# Fitting a helical minibinder to a DNA repair protein

On the surface of methylated-DNA--protein-cysteine methyltransferase from Sporosarcina, one small serine meets both helices of a 72-residue minibinder. Beyond it lie a hydrophobic patch and several charged side chains.

Target sequence: MMIYWNSFDIEHGLVALAATEKGVCYIGLGEGSEERMKNWLSRQFGEAAVMQDADRLSDAAAEISKYLSGEIRQFVSPFDSIGTSFQLAVWEVLRDIPYGETAAYSDIAESIGRPAAVRAVASAIGKNPLLLIVPCHRVIGKNGSLSGYRDGLQWKERLLCLEKEFAGLC

Starting binder: SETPEEREEREYAEHFLFAHKKNLRRYRAAVAAGSGPGNRKAAAKHLRRFRNNLRIAIMYRNMYERRRRAKQ

Predicted structure:
Amino acid sequence: MMIYWNSFDIEHGLVALAATEKGVCYIGLGEGSEERMKNWLSRQFGEAAVMQDADRLSDAAAEISKYLSGEIRQFVSPFDSIGTSFQLAVWEVLRDIPYGETAAYSDIAESIGRPAAVRAVASAIGKNPLLLIVPCHRVIGKNGSLSGYRDGLQWKERLLCLEKEFAGLC
Amino acid sequence: SETPEEREEREYAEHFLFAHKKNLRRYRAAVAAGSGPGNRKAAAKHLRRFRNNLRIAIMYRNMYERRRRAKQ
Repeated sequence: MMIYWNSFDIEHGLVALAATEKGVCYIGLGEGSEERMKNWLSRQFGEAAVMQDADRLSDAAAEISKYLSGEIRQFVSPFDSIGTSFQLAVWEVLRDIPYGETAAYSDIAESIGRPAAVRAVASAIGKNPLLLIVPCHRVIGKNGSLSGYRDGLQWKERLLCLEKEFAGLC
Repeated sequence: SETPEEREEREYAEHFLFAHKKNLRRYRAAVAAGSGPGNRKAAAKHLRRFRNNLRIAIMYRNMYERRRRAKQ
């Protein structure tokens, strides 16, 4: 199995991307994201062949740039969600949270039919490898608290502000 | 001769199908209760959930079928 990766220095900051043959499997944002991506790839795939290939990831990077500028609300790049069955269920529920809206952690637990599993749901949300495509930034505490974001709370704040600004334009 | 992975996929598919049916019943009950703001909000929540539950159930069923076919 071949894993492709590249880091892009776009207008909005550094973006670290990785893909399998099926599609994008990791999105990282900001400083340190390339190292975090490489660590995740090592844990996930072990000794698999890893190749830096900007051309293979350039379409996904361009799509992310458009999203971060408010030009698009949805992604069409193929992606490959890699995780446990519990994580996959949680991440699929997140993808139905509309652009510009938010949900509470308890709402996600109810949506997967496991209302008592809020702590486990929060853990799965924090381990989301596919930032943006799986919109974990849209999950907040009931009191409005942000709680956390894998690549930093400043990114979560920026994404929520971006979506709030552009939600009224369509 | 299901593998542990196949069993888990089947059980997740069954779980989400059950959740789909439950939320569909809740949606129908909310619609039947009338068009007040509270009932419309509840109906919208249940609608989103039962659609999502079905999509997830289908996802796991397809994973199960692909894994079984790969053994052929």

All structures and binding outcomes here are computational estimates, and none has been measured. Each variant is compared with its parent, the best design so far. Changes are always in the binder.

## Around the serine

The first variant changes Tyr60 to Gln in helix 2. The tyrosine rests against the target's Ser85 and hydrogen-bonds to the backbone there and at Ala89. The variant ranks far lower. No reliable bound arrangement emerges, suggesting that a flexible amide cannot replace the ring's packing.

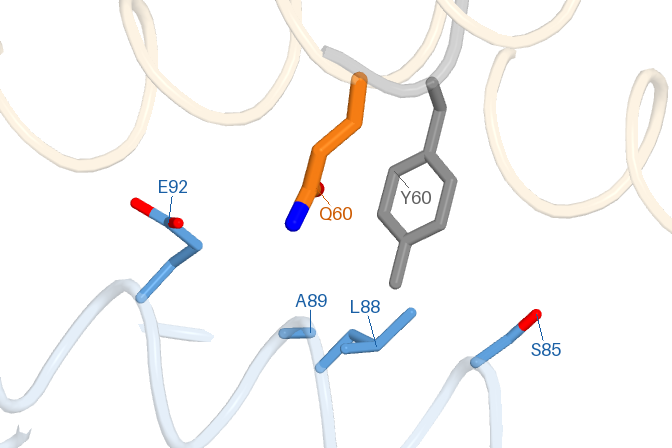
Tyr60 to Gln, overlaid on the parent's pose, with the old side chain gray, the new one orange and target Ser85, Leu88, Ala89 and Glu92 blue. Throughout, dashed lines are the polar contacts of just the one model drawn; the text goes by what most predictions agree on, which may be fewer bonds.

In helix 1, Phe16 to Met replaces a ring touching target Ala89 and Ile112. This is predicted to destabilize the complex greatly, leaving the binder's placement uncertain. Methionine is also hydrophobic, so the ring's shape or rigidity probably matters.

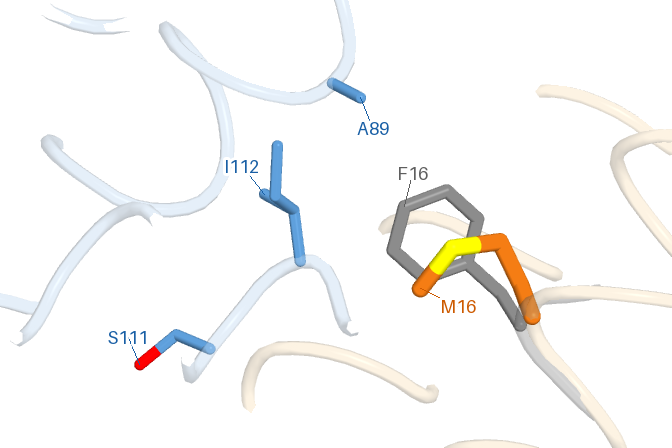
Phe16 to Met on the parent's pose, beside target Ala89, Ser111 and Ile112.

Glu9 to Asp shortens a side chain with no lasting target contact. It ranks higher and becomes the parent. Asp9 only grazes the target's Ser85, too little to explain the gain.

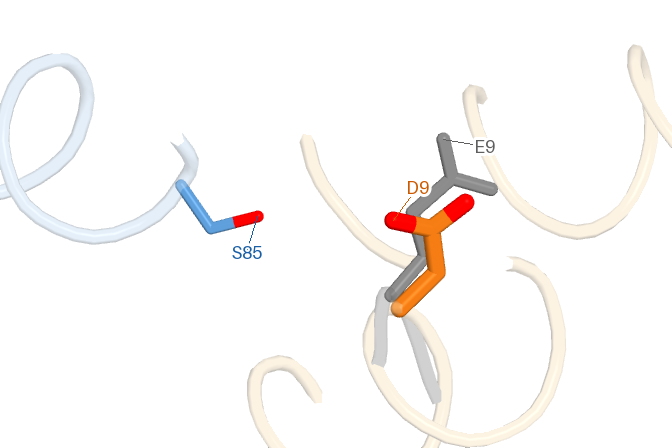
Glu9 to Asp, near target Ser85.

Tyr60 to Phe removes the hydroxyl from a residue that lies against target Ser85 and bonds to its backbone. The result is far superior by the score and is carried forward. The ring still meets the serine, and the binder's Met63 now reaches target Leu88. This spot seems to prefer a plain aromatic ring, perhaps because the hydrogen bond does not repay the cost of taking a hydroxyl out of water.

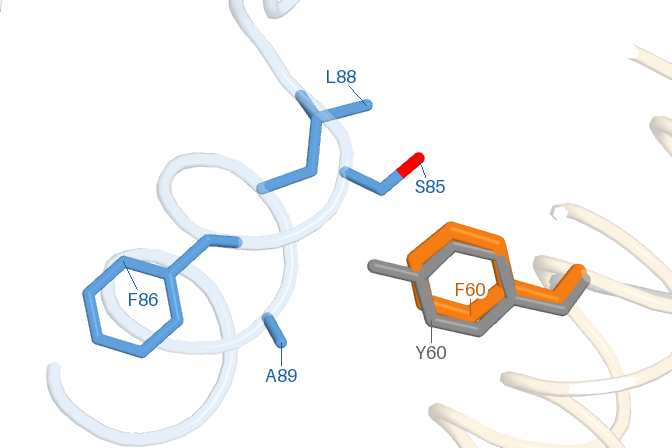
Tyr60 to Phe, with target Ser85, Phe86, Leu88 and Ala89.

The next variant combines Glu8 to Asp, Tyr12 to Asn and Phe60 to Tyr. All three parent residues touch target Ser85, with Glu8 hydrogen-bonding to it and Tyr12 also meeting target Phe86. It ranks far lower and has no dependable docking. Restoring the less favored tyrosine probably hurts, though the three effects cannot be separated.

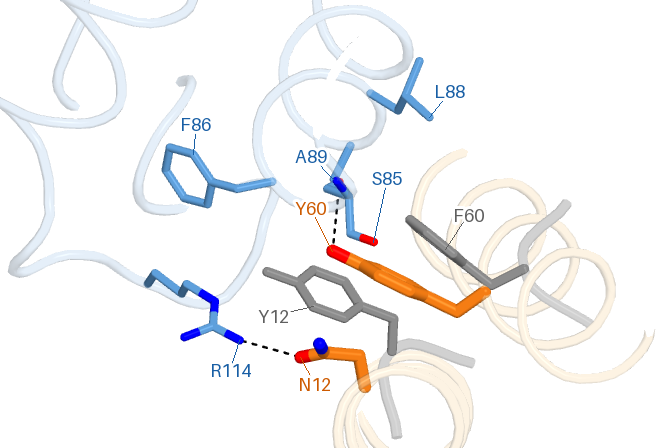
Phe60 to Tyr and Tyr12 to Asn, with target Ser85, Phe86, Leu88, Ala89 and Arg114.

## The acidic edge and the loops

Arg55 to Leu replaces a residue that forms a salt bridge with target Asp96. The change is predicted to destabilize the complex substantially. Leucine finds no steady partner, and the binder's Asn52 also loses its hydrogen bond to Asp96. A long, positive side chain likely suits this acidic surface.

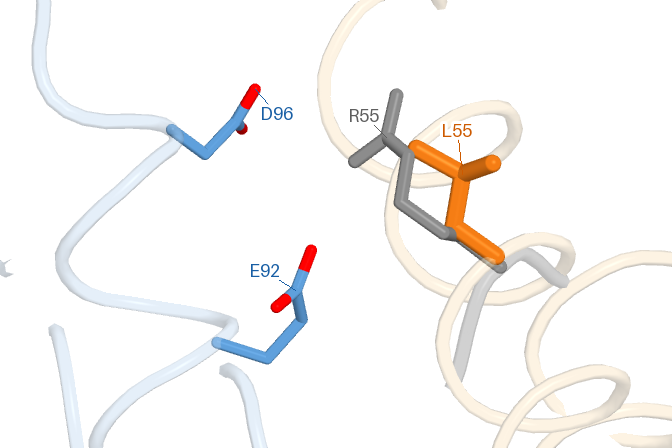
Arg55 to Leu, opposite target Glu92 and Asp96.

Ser35 to Asp alters a binder loop that makes no regular contact with the target. The ranking is essentially unchanged, so the parent stays. Aspartate also remains clear of the interface, which probably explains the indifference.

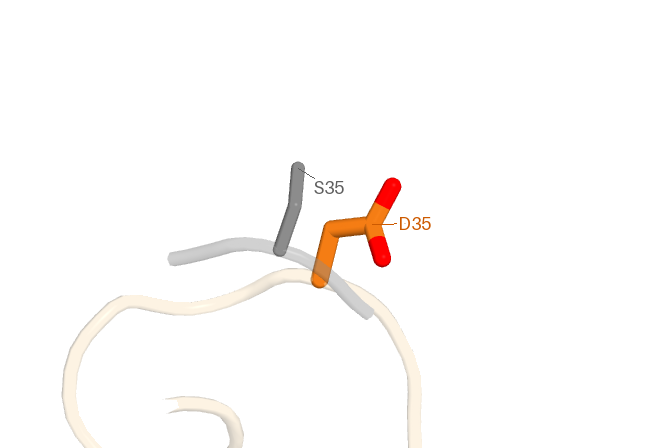
Ser35 to Asp, with no target residue near enough to show.

His15 to Asn, Arg55 to Lys and Met59 to Ser come together. In the parent, His15 bonds to the backbone of target Ile112 and leans on the adjoining loop at Gly113 and Arg114. Arg55 pairs with target Asp96, and Met59 touches target Leu88. The variant is far inferior by the score, with no trustworthy pose. Shorter side chains may fail to reach these partners, even with the charge at 55 preserved.

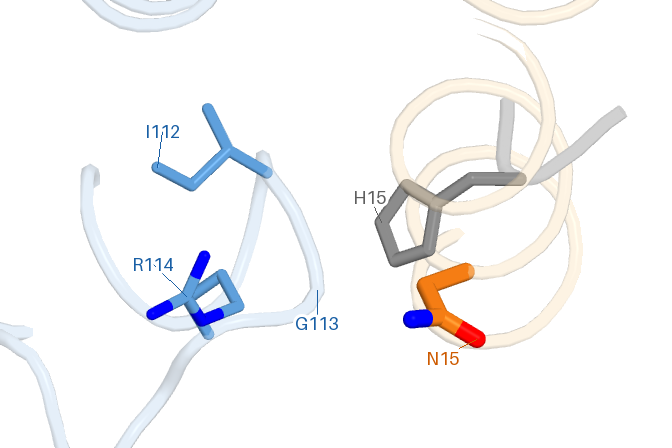
His15 to Asn, beside target Ile112, Gly113 and Arg114.

Another variant makes Tyr12 to Phe, His46 to Tyr and Asn52 to Phe. Tyr12 covers target Ser85 and Phe86, while His46 has no steady partner. Asn52 touches target Val93 and hydrogen-bonds to Asp96 and the backbone of Glu92. The combination ranks far lower.

Phe12 keeps its neighbors, Tyr46 stays unengaged, and Phe52 lies against target Glu92, Val93 and Asp96 without hydrogen bonds. Elsewhere, Asp9 replaces Glu8 in bonding to target Ser85 and Phe60 gains target Ala89, but Arg49 loses its bond to target Ser111 and Met59 leaves target Leu88. A nonpolar ring among carboxylates is a plausible cause, although it is not tested alone.

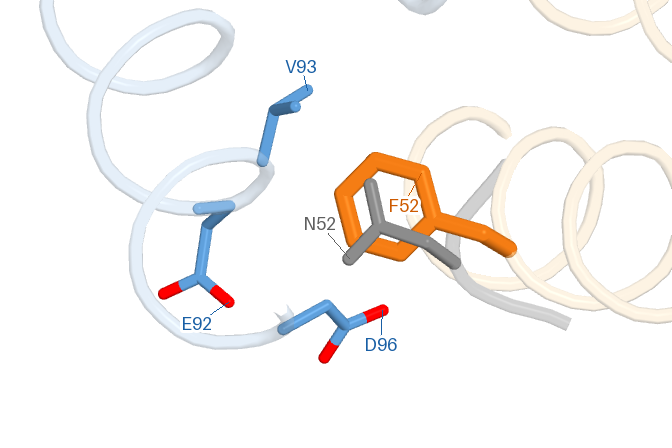
Asn52 to Phe, with target Glu92, Val93 and Asp96.

## The hydrophobic patch and its rim

Phe16 to Pro, Arg48 to Asn and Phe60 to Gln span both helices. Phe16 contacts target Ala89 and Ile112, Arg48 brushes target Asp96 and Pro98, and Phe60 sits on target Ser85. A large destabilization is predicted, and the binder cannot be placed with confidence. Two rings are gone, and proline may also distort helix 1.

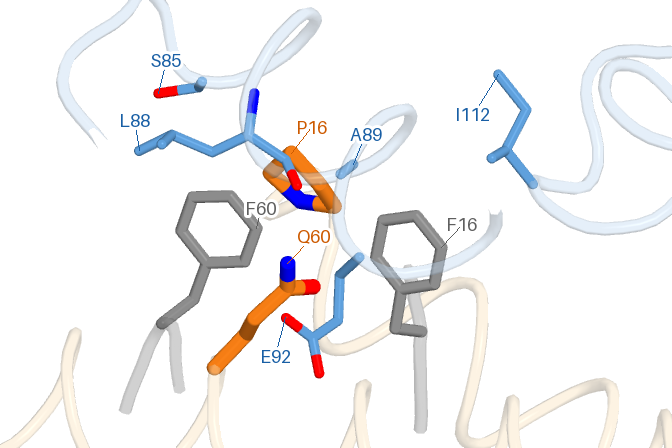
Phe60 to Gln and Phe16 to Pro on the parent's pose, with target Ser85, Leu88, Ala89, Glu92 and Ile112.

Tyr12 to Leu exchanges the ring over target Ser85 and Phe86 for a branched side chain. It ranks about level with the parent and is not kept. Leucine touches target Ser85 and Ala89, while Phe16 loses that alanine. The hydrogen bond to Ser85 passes from Glu8 to Asp9, and His15 shifts its backbone bond from target Ile112 to Ser111. Position 12 apparently tolerates another hydrophobic shape.

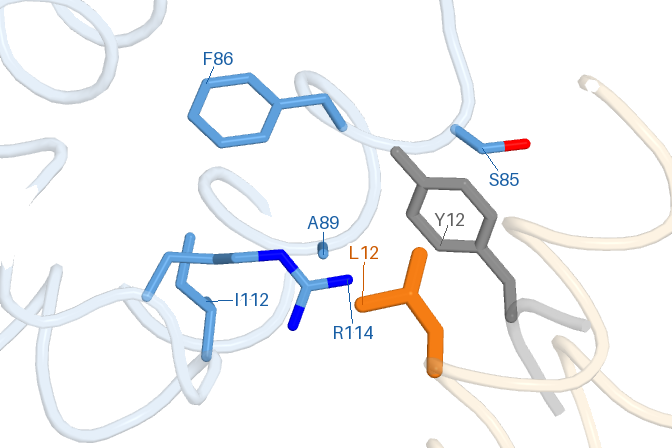
Tyr12 to Leu, with target Ser85, Phe86, Ala89, Ile112 and Arg114.

Next come Glu8 to Asp, Arg49 to Gln and Arg55 to Glu. Glu8 bonds to target Ser85, Arg49 to target Glu110 and Ser111, and Arg55 to target Asp96. This variant is far inferior by the score and lacks a convincing bound position. Removing two positive charges and adding a negative one probably works against the acidic surface.

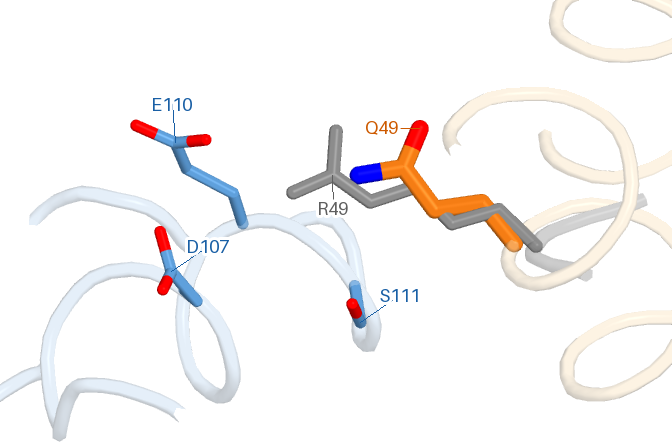
Arg49 to Gln on the parent's pose, with target Asp107, Glu110 and Ser111.

Glu8 to Ser, Phe60 to His and Met63 to Tyr alter two partners of target Ser85 and, in Met63, one of target Leu88. Together they rank far lower, and the docking is unresolved. A more polar ring at 60 and a bulkier residue at 63 may fit poorly, but no single change can be blamed.

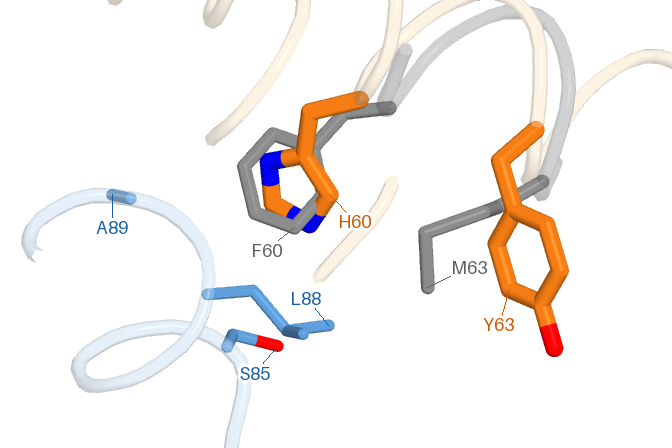
Phe60 to His and Met63 to Tyr on the parent's pose, with target Ser85, Leu88 and Ala89.

Phe18 to Arg is paired with Arg49 to Lys. Phe18 has no lasting target contact, whereas Arg49 forms a salt bridge with target Glu110 and a hydrogen bond with Ser111. The pair is predicted to stabilize the complex, and both changes enter the parent.

Lys49 now pairs with target Asp96, while Arg18 remains unengaged. Asp9 takes over the bond to target Ser85, Tyr12 gains target Ala89, His15 switches from the backbone of target Ile112 to Ser111, and Asn52 releases the backbone of target Glu92. The new salt bridge may help reseat the binder, though Arg18 could contribute through overall charge.

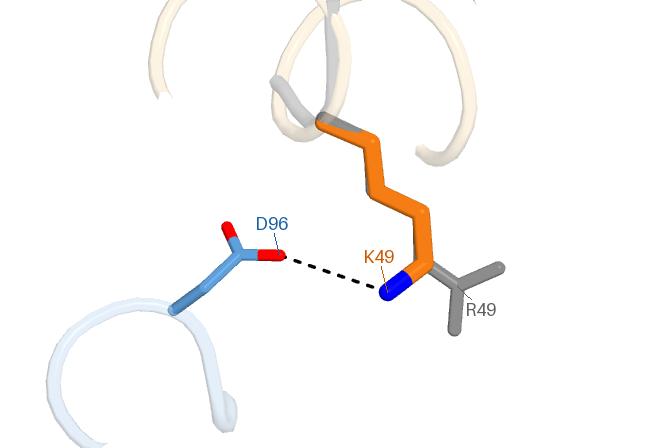
Arg49 to Lys beside target Asp96, with the old binder overlaid on the new pose.

## Between the serine and the arginine loop

Tyr12 to Phe, His15 to Phe and Phe16 to Ala reshape helix 1. Tyr12 touches target Ser85, Phe86 and Ala89 and hydrogen-bonds to Arg114. His15 bonds to the target backbone at Ser111 and Gly113, and Phe16 rests on target Val93 and Ile112. The variant ranks far lower, with no reliable pose. Losing histidine's polar nitrogens and the bulk at 16 could both contribute.

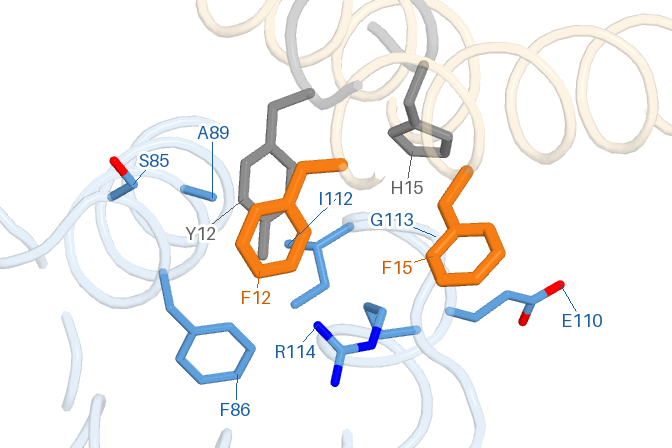
Tyr12 to Phe and His15 to Phe, with target residues including Ser85, Phe86, Ile112, Gly113 and Arg114.

Ser1 to His, Tyr12 to Leu and Phe50 to Tyr involve just one interface residue, the tyrosine spanning target Ser85, Phe86, Ala89 and Arg114. The ranking hardly moves, and the parent is retained. Leu12 keeps only Ser85 and Ala89, while His1 and Tyr50 find no steady partners. New contacts from His15 to target Ser111 and from Asn52 to target Asp96 may compensate.

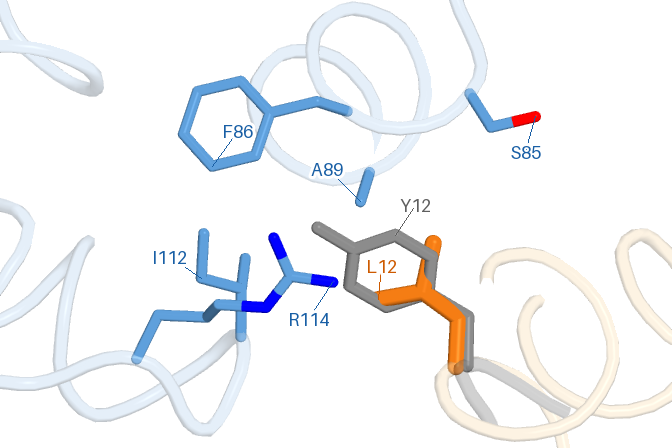
Tyr12 to Leu, among target Ser85, Phe86, Ala89, Ile112 and Arg114.

Tyr12 to Phe, Ser35 to Asp and Arg66 to Ala change that same tyrosine and two residues without regular target contacts. This variant is superior by the score, and all three changes are kept. Phe12 lies against target Ser85, Phe86, Ala89 and Arg114, while Asp35 and Ala66 stay unengaged. Glu11 gains a salt bridge to target Arg114, His15 touches target Ser111, and Arg67 bonds to target Ser85. Removing the hydroxyl may free Arg114 for a charged partner, but that effect is not isolated.

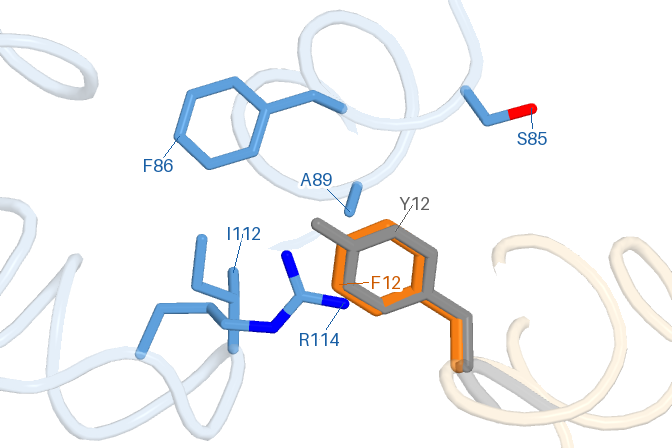
Tyr12 to Phe, with target Ser85, Phe86, Ala89, Ile112 and Arg114.

## The interface as a whole

That last variant is the best overall and ranks far higher than the start, with a confidently predicted interface. It carries Glu9 to Asp, Tyr12 to Phe, Phe18 to Arg, Ser35 to Asp, Arg49 to Lys, Tyr60 to Phe and Arg66 to Ala.

Final binder: SETPEEREDREFAEHFLRAHKKNLRRYRAAVAAGDGPGNRKAAAKHLRKFRNNLRIAIMFRNMYEARRRAKQ

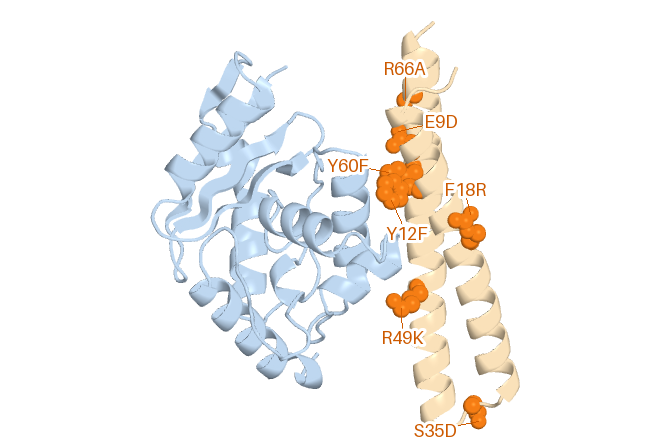
The final complex, with the target pale blue, the binder pale orange and side chains that differ from the start as orange spheres.

The predictions favor a hydrophobic center, with the binder's Phe60 against target Ser85, Leu88 and Ala89, and its Phe16 against target Val93 and Ile112. Ile56, Met59 and Met63 extend the binder's packing. Position 12 is more forgiving, accommodating tyrosine, leucine or phenylalanine.

Around that center, they favor polar partners. The binder's Asp9 and Arg67 bond to target Ser85, His15 to the target backbone at Ser111 and Gly113, and Glu8 and Glu11 to target Arg114. Facing the target's acidic Glu92 and Asp96 are the positive Arg48, Lys49 and Arg55 and the hydrogen-bonding Asn52, with the most direct evidence for Arg55.

The clearest things to avoid are losing the ring at 16 or 60, adding polarity at 60, and removing the positive side chain at 55. Combined changes also suggest, less firmly, keeping nonpolar rings out of the hydrogen-bonding positions 15 and 52.